The starting design is a nanobody modelled against a PemK/MazF family toxin from a type II toxin-antitoxin system.

Target: MFSDKRRGDIWWMVDTHRKPADTCLIRGDRPVIVVSSDSANQTGNTVTVVPMTSSPARLARGDGYCDNVLLLGYGEPSMALPRQVHGADRADLQQYLGHLTDADMRRLDAALQSALGL

Starting nanobody: QVQLVESGGGVVQTGDSLMLSCTVSGHTDEIRGLGWFRQTPRKQREFVAAIAVRDDSTIYGNSVKGRFTVSRDNAKNMVYLRMNSLKPEDTAVYFCAVKQVPIGSPYSSNYYQYWGQGTQVTVSS

Structure prediction before any mutation:
């Protein structure tokens, strides 16, 4: 039960997918936020995640740039990148880190709607 | 305040197994994770393994994956590192550490706020 991936959970994801050095996509092991529904998370081998970054360059762009969501109060300033939402293998989410507050999840939900045209 | 005391270190031979223990005491209600690190005199502390308090999920450094197992006994406030198939390059001082922040790489010692004094493991060839 406690090892289930739940919507709003923050997990440390091991990056098993090779990307070229010049990619515009975020890469490397990092925290991710589970955004797939709780029912979907219980029935499949994949989850849907939004990656996070603490990169100074990305943080300097500020909250709202490219639908990014600034997250504070989780140990260090971090930026959720909803335009880079993607599928991940459940097995790559290897350590539970925490859970978004309801308020921050609502901000991320709004940013995902904007990023995805919903 | 959190206090950590490691035990179980010693001198062993290549191929042996050893189990380290860490007693965790004090104000434990803010602990998010527990980690093991190791250090030789000429190197930065190397991440070995970590375990999350919420669900006992674990993560391992590449050099120990498949050989070492981290576990804990919440009732006893203990965290353990079982080290199998030991090699001379595993020789180091081993530290247990406490992480109290949610976000932060489990690999980075900078996110661990409290540390034990360390226990020596020596693996002879």
């Amino acid at each position: 039960m406690f090892s289930d991936k739940r919507r709003g959970d923050i997990w440390w994801m091991v990056d098993t997918h090779r990307k070229p050095a010049d990619t515009c996509l975020i890469r490397g092991d990092r925290p991710v936020i589970v955004v797939s529904s709780d029912s979907a998370n219980q029935t499949g081998n994949t989850v849907t995640v939004v990656p996070m970054t603490s990169s100074p360059a990305r943080l300097a762009r500020g909250d709202g740039y490219c639908d990014n969501v600034l997250l504070l109060g989780y140990g260090e300033p971090s930026m959720a990148l909803p335009r880079q939402v993607h599928g991940a293998d459940r097995a790559d989410l290897q350590q539970y880190l925490g859970h978004l507050t309801d308020a921050d999840m609502r901000r991320l939900d709004a940013a995902l709607q904007s990023a995805l045209g919903l | 305040q959190v206090q950590l005391v490691e035990s179980g270190g010693g001198v062993v031979q290549t191929g042996d197994s050893l189990m380290l223990s860490c007693t965790v005491s004090g104000h434990t209600d803010e602990i998010r994770g527990l980690g093991w690190f190791r250090q030789t005199p000429r190197k930065q502390r190397e991440f070995v393994a970590a375990i999350a308090v919420r669900d006992d999920s674990t993560i391992y450094g590449n050099s120990v994956k498949g050989r070492f197992t981290v576990s804990r006994d919440n009732a006893k406030n203990m965290v353990y590192l079982r080290m199998n198939s030991l090699k001379p390059e595993d020789t180091a001082v081993y530290f247990c550490a406490v992480k109290q922040v949610p976000i932060g790489s489990p690999y980075s010692s900078n996110y661990y706020q409290y540390w034990g004094q360390g226990t020596q493991v020596t693996v002879s060839s």

Residues are numbered sequentially along each chain, without an antibody numbering scheme. The nanobody's CDR2 lies against the target strands carrying Trp11 and Gln94 to Tyr96. Its CDR3 gathers around the target's Trp12 and reaches Ile10, Asp29 and the loop from Tyr74 to Glu76. Every structure and outcome here comes from computation, not experiment. Each variant is built on and compared with the best design so far, called the working design.

## Histidine at 52

Histidine in place of Ala52, in CDR2, is predicted to be very harmful. The alanine rests against the target's Gln95, whereas the variant finds no reliable placement. The imidazole ring is probably too large for this spot.

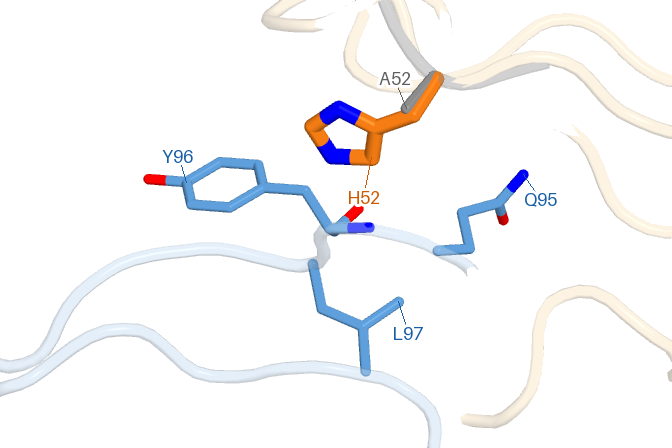
Histidine (orange) replacing Ala52 (gray), overlaid on the earlier pose, with target Gln95, Tyr96 and Leu97 in blue. Dashes in these pictures mark polar contacts in a single prediction; the discussion ignores those that don't recur across predictions.

## Glutamine at 57

Glutamine in place of Ser57, also in CDR2, comes out far behind in the prediction. The serine touches the target's Trp11 and hydrogen-bonds to the backbone of its Tyr96. No convincing complex emerges with glutamine, whose longer side chain may overshoot that partner.

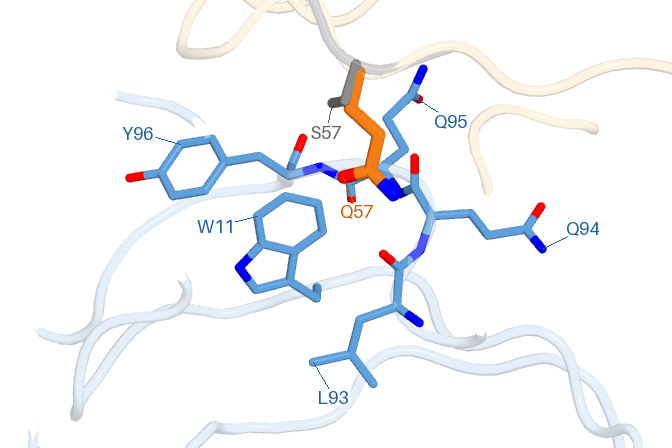
Glutamine replacing Ser57, overlaid on the earlier pose, near target Trp11, Gln95 and Tyr96.

## Valine at 52

Valine in place of Ala52 is predicted to be neutral. The nanobody sits differently, however: the contact with the target's Gln95 disappears, and valine only grazes its Glu76. The tie therefore does not show that valine fits the original arrangement, and alanine stays.

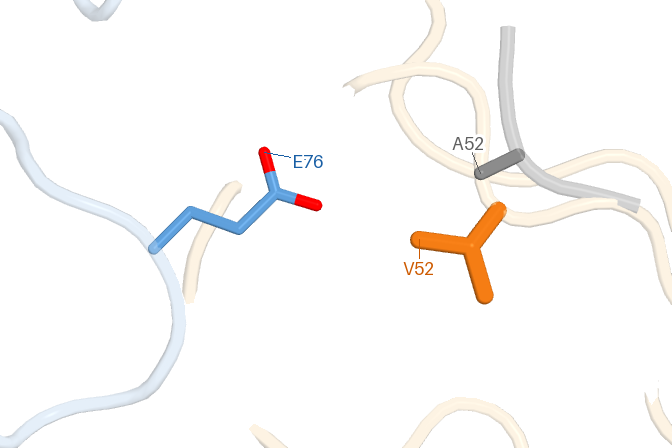
Valine replacing Ala52 near target Glu76, with the old binder overlaid on the new pose.

## Phenylalanine at 103

In CDR3, phenylalanine in place of Ile103 is predicted to be strongly deleterious. Isoleucine nestles against the target's Ile10, Tyr74 and Glu76, and pairs its backbone with that of Tyr74. The variant's placement is uncertain, suggesting that a rigid aromatic ring suits this space poorly.

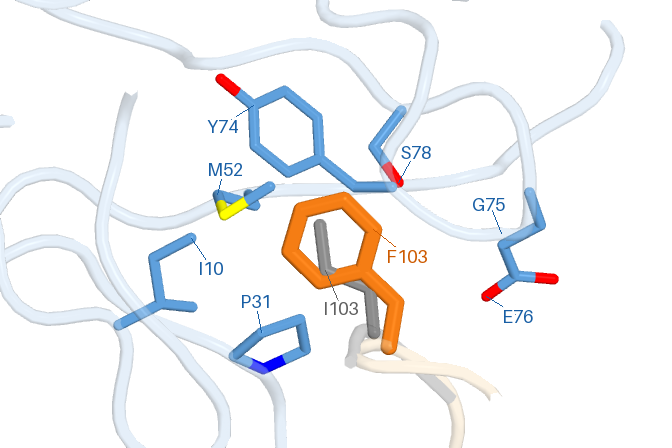
Phenylalanine replacing Ile103 among target Ile10, Pro31, Met52, Tyr74 and Glu76.

## Alanine at 59

With alanine in place of Ile59, the design falls far behind in the prediction. This CDR2 isoleucine lies across the target's Gln94 and Gln95. A methyl group probably cannot cover the same surface, and no dependable pose is found.

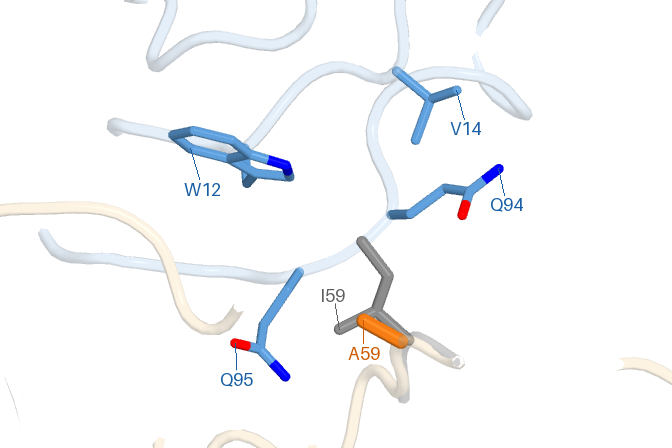
Alanine replacing Ile59, overlaid on the earlier pose, near target Trp12, Gln94 and Gln95.

## Tyrosine at 105

Tyrosine in place of Ser105, in CDR3, is predicted to do considerable harm. The serine tucks against the target's Trp12. Although aromatic rings can stack, this variant has no trustworthy pose, perhaps for lack of room.

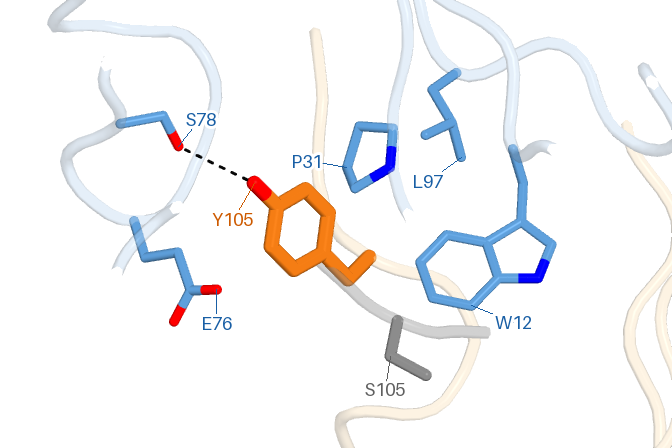
Tyrosine replacing Ser105 near target Trp12, Pro31 and Glu76.

## Serine at 50

Serine in place of Ala50, in CDR2, is predicted to be helpful. The backbone hydrogen bond to the target's Gln95 remains, and the new hydroxyl bonds to that same residue. Gaining a polar partner with little extra bulk likely explains the benefit. Ser50 joins the working design.

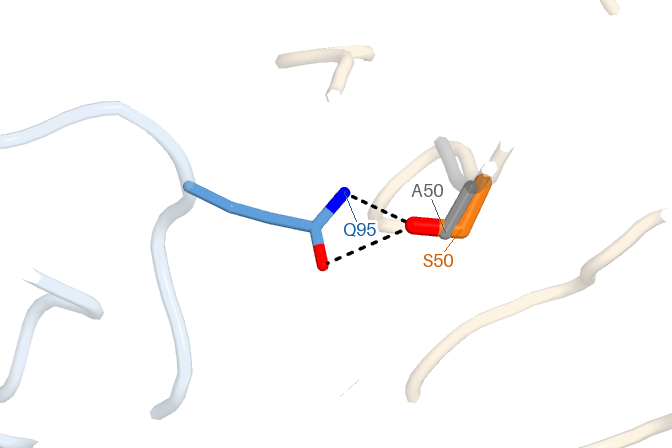
Serine replacing Ala50 beside target Gln95.

## Leucine at 106

Leucine in place of Pro106, in CDR3, comes out behind in the prediction. Proline leans on the target's Trp12, but the variant adopts another pose in which leucine has no lasting target contact. Proline's ring may both fit the tryptophan and hold the loop in shape.

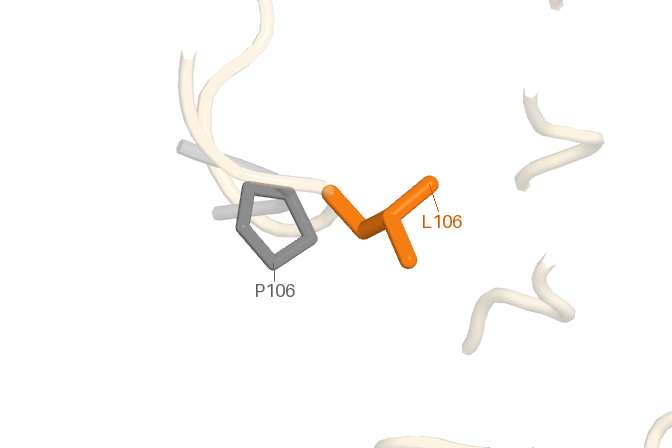
Leucine replacing Pro106, with the old binder overlaid on the new pose and no target residue close enough to draw.

## Arginine at 105

Arginine in place of Ser105 is predicted to be highly deleterious. It still touches the target's Trp12, but the nanobody's Tyr107 stops packing against the target's Asp29. Taken with the tyrosine variant, this suggests that bulk at 105 disturbs the surrounding fit.

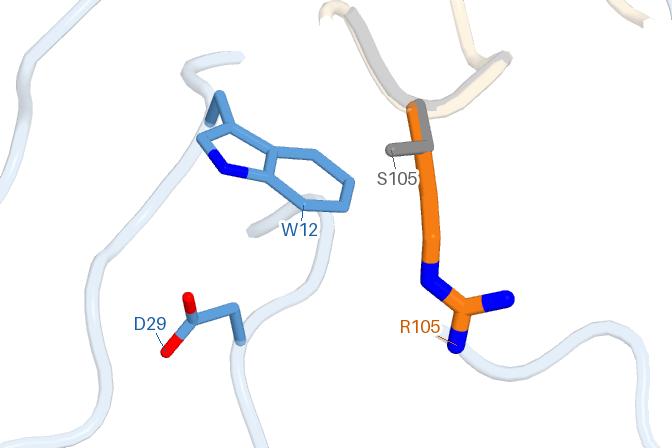
Arginine replacing Ser105 near target Trp12 and Asp29.

## Leucine at 103

Leucine in place of Ile103 comes out ahead in the prediction. In the working design, isoleucine touches the target's Ile10, Met52, Tyr74 and Glu76. Leucine trades Glu76 for Pro31 and keeps the rest, including the backbone bond with Tyr74. Branching farther from the backbone seems to suit this largely nonpolar patch, and Leu103 is carried forward alongside Ser50.

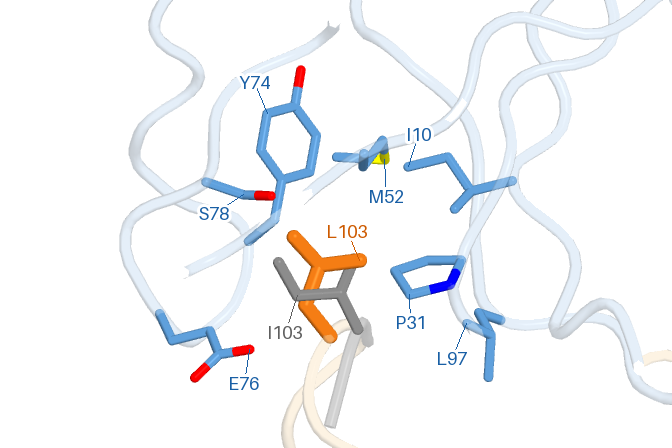
Leucine replacing Ile103 among target Ile10, Pro31, Met52, Tyr74 and Glu76.

## Leucine at 106, with Leu103

Leucine in place of Pro106, now in the design carrying Leu103, is predicted to be very harmful. Where proline meets the target's Trp12, leucine leaves the whole complex poorly defined. The substitution is thus disfavored in both backgrounds.

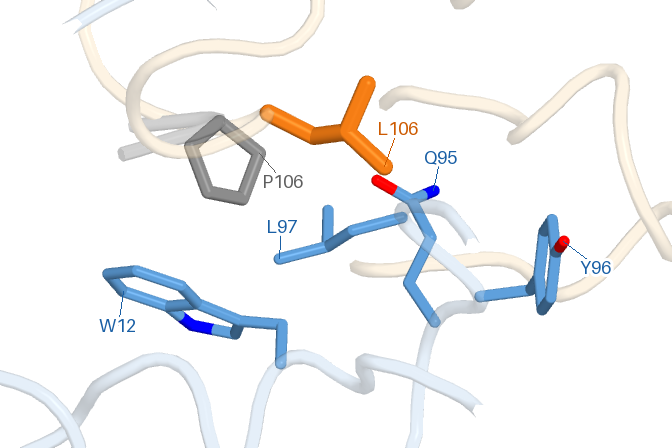
Leucine replacing Pro106, overlaid on the earlier pose, near target Trp12, Gln95 and Leu97.

## Alanine at 102

Alanine in place of Pro102, in CDR3, is predicted to be harmless. It keeps the contact with the target's Tyr74 and adds a hydrogen bond between their backbones, plausibly through the amide hydrogen that proline lacks. Meanwhile, the nanobody's Leu103 loses touch with the target's Ile10. The effects may cancel, and proline is retained.

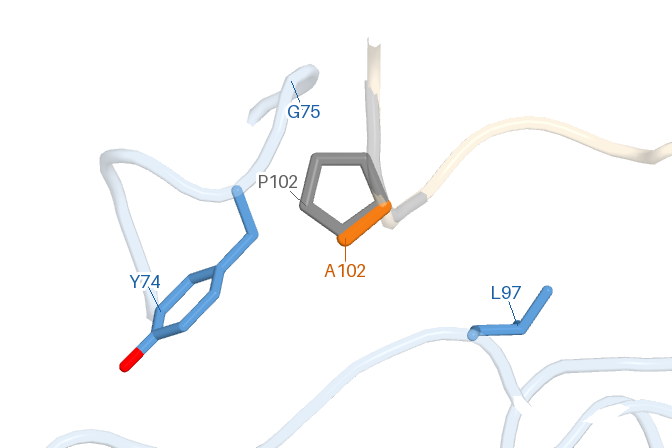
Alanine replacing Pro102 near target Tyr74, Gly75 and Leu97.

## Methionine at 106

Methionine in place of Pro106 ends up far behind in the prediction, without a credible pose to replace the one that sets proline against the target's Trp12. Since flexible methionine does no better than branched leucine, hydrophobicity alone appears insufficient here.

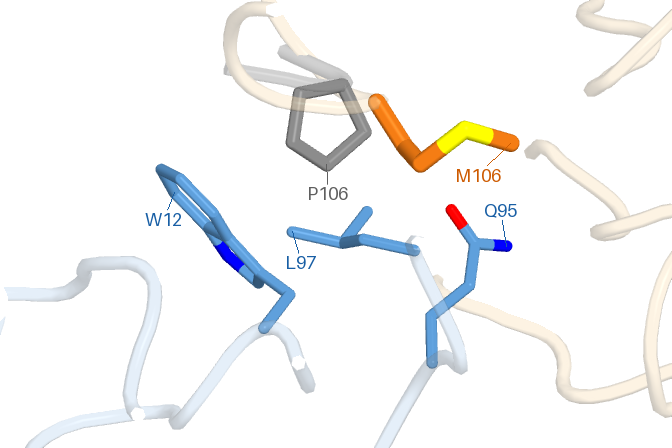
Methionine replacing Pro106, overlaid on the earlier pose, near target Trp12, Gln95 and Leu97.

## Glutamate at 58

Glutamate in place of Thr58, in CDR2, is predicted to be deleterious. Both residues merely brush the target's Gln94 and Gln95, so the contacts do not explain the decline.

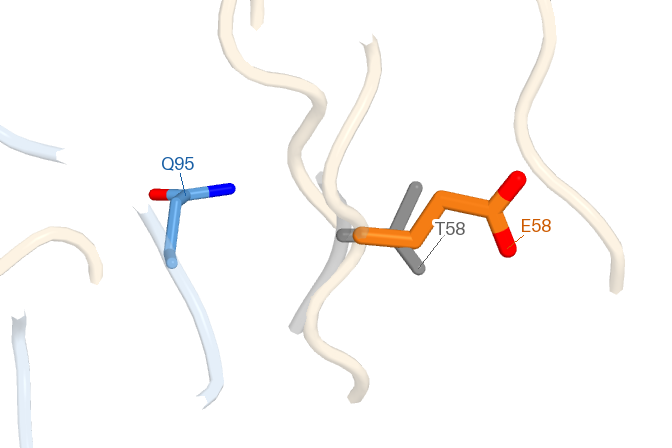
Glutamate replacing Thr58 near target Gln95.

## Phenylalanine at 107

Phenylalanine in place of Tyr107, in CDR3, is predicted to be harmful. Tyrosine packs against and hydrogen-bonds to the target's Trp12 and Asp29, while phenylalanine keeps only the packing on Trp12. The nanobody's Ile59 also loses a contact it makes with Trp12 in the working design. The hydroxyl appears to anchor this region.

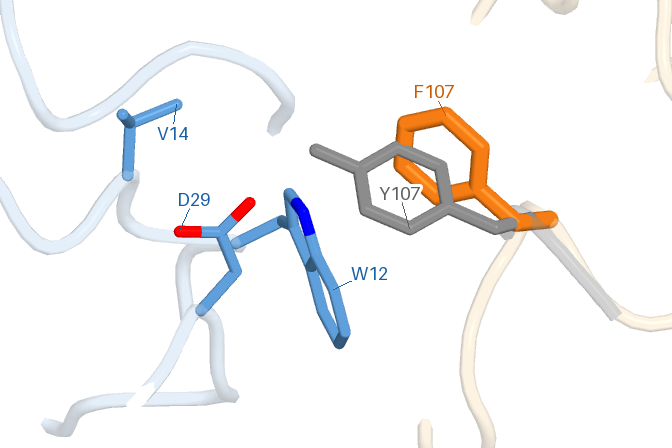
Phenylalanine replacing Tyr107 near target Trp12, Val14 and Asp29.

## Serine at 33

In CDR1, serine in place of Gly33 is predicted to be beneficial. Glycine makes no consistent target contact, and serine only skims the target's Gln95. Elsewhere, the backbone of the nanobody's Gly104 gains a hydrogen bond to the target's Glu76, while Leu103 slips away from the target's Ile10. The benefit may be indirect, through a small adjustment of the loops. Ser33 is kept.

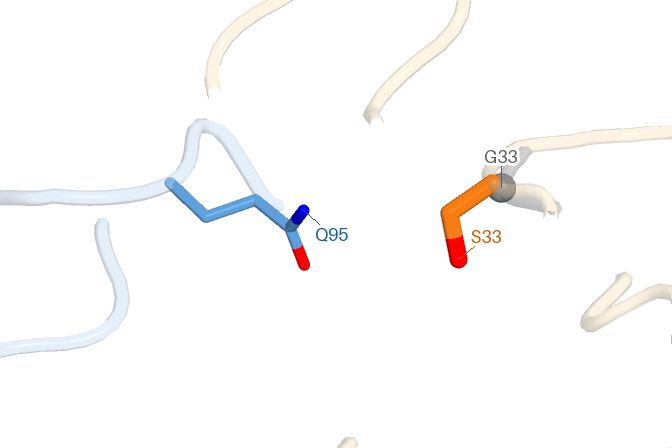
Serine replacing Gly33 near target Gln95.

## What this target asks of a binder

The best design overall combines Ser33, Ser50 and Leu103. It comes out far ahead of the start in the prediction, with a confidently modelled interface in which the nanobody's Arg32 also hydrogen-bonds to the backbone of the target's Leu97.

Final nanobody: QVQLVESGGGVVQTGDSLMLSCTVSGHTDEIRSLGWFRQTPRKQREFVASIAVRDDSTIYGNSVKGRFTVSRDNAKNMVYLRMNSLKPEDTAVYFCAVKQVPLGSPYSSNYYQYWGQGTQVTVSS

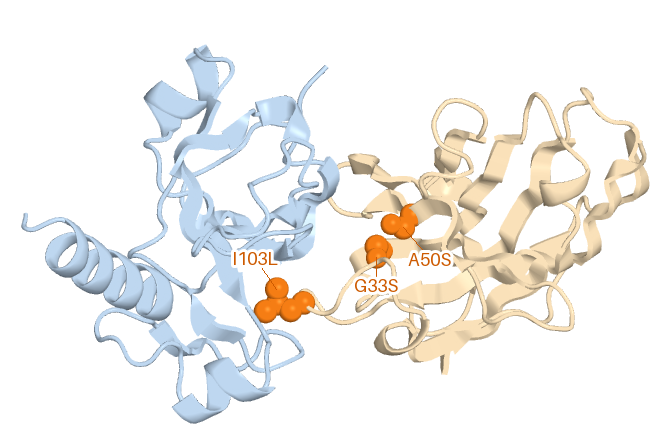
The final complex, with the target pale blue, the nanobody pale orange and the substituted side chains as orange spheres.

Along the target's Gln94 to Tyr96 strand, the predictions favor small nanobody residues: serines at 50 and 57 for hydrogen bonding, and alanine at 52, where valine ties only in a different pose. Position 59 needs more nonpolar reach, which isoleucine supplies. Serine is preferred over glycine at 33.

In CDR3, the predictions favor leucine at 103 against the target's Pro31, Met52 and Tyr74, with its backbone bond to Tyr74 intact. Around the target's Trp12, they favor a small residue at 105, proline at 106 and tyrosine at 107, whose hydroxyl reaches the target's Asp29. Position 102 accepts proline or alanine.

The changes they disfavor are added bulk at 105, histidine at 52, glutamine at 57, glutamate at 58 and phenylalanine at 103, along with trimming Ile59, replacing Pro106 with a longer hydrophobic side chain, or removing the hydroxyl of Tyr107.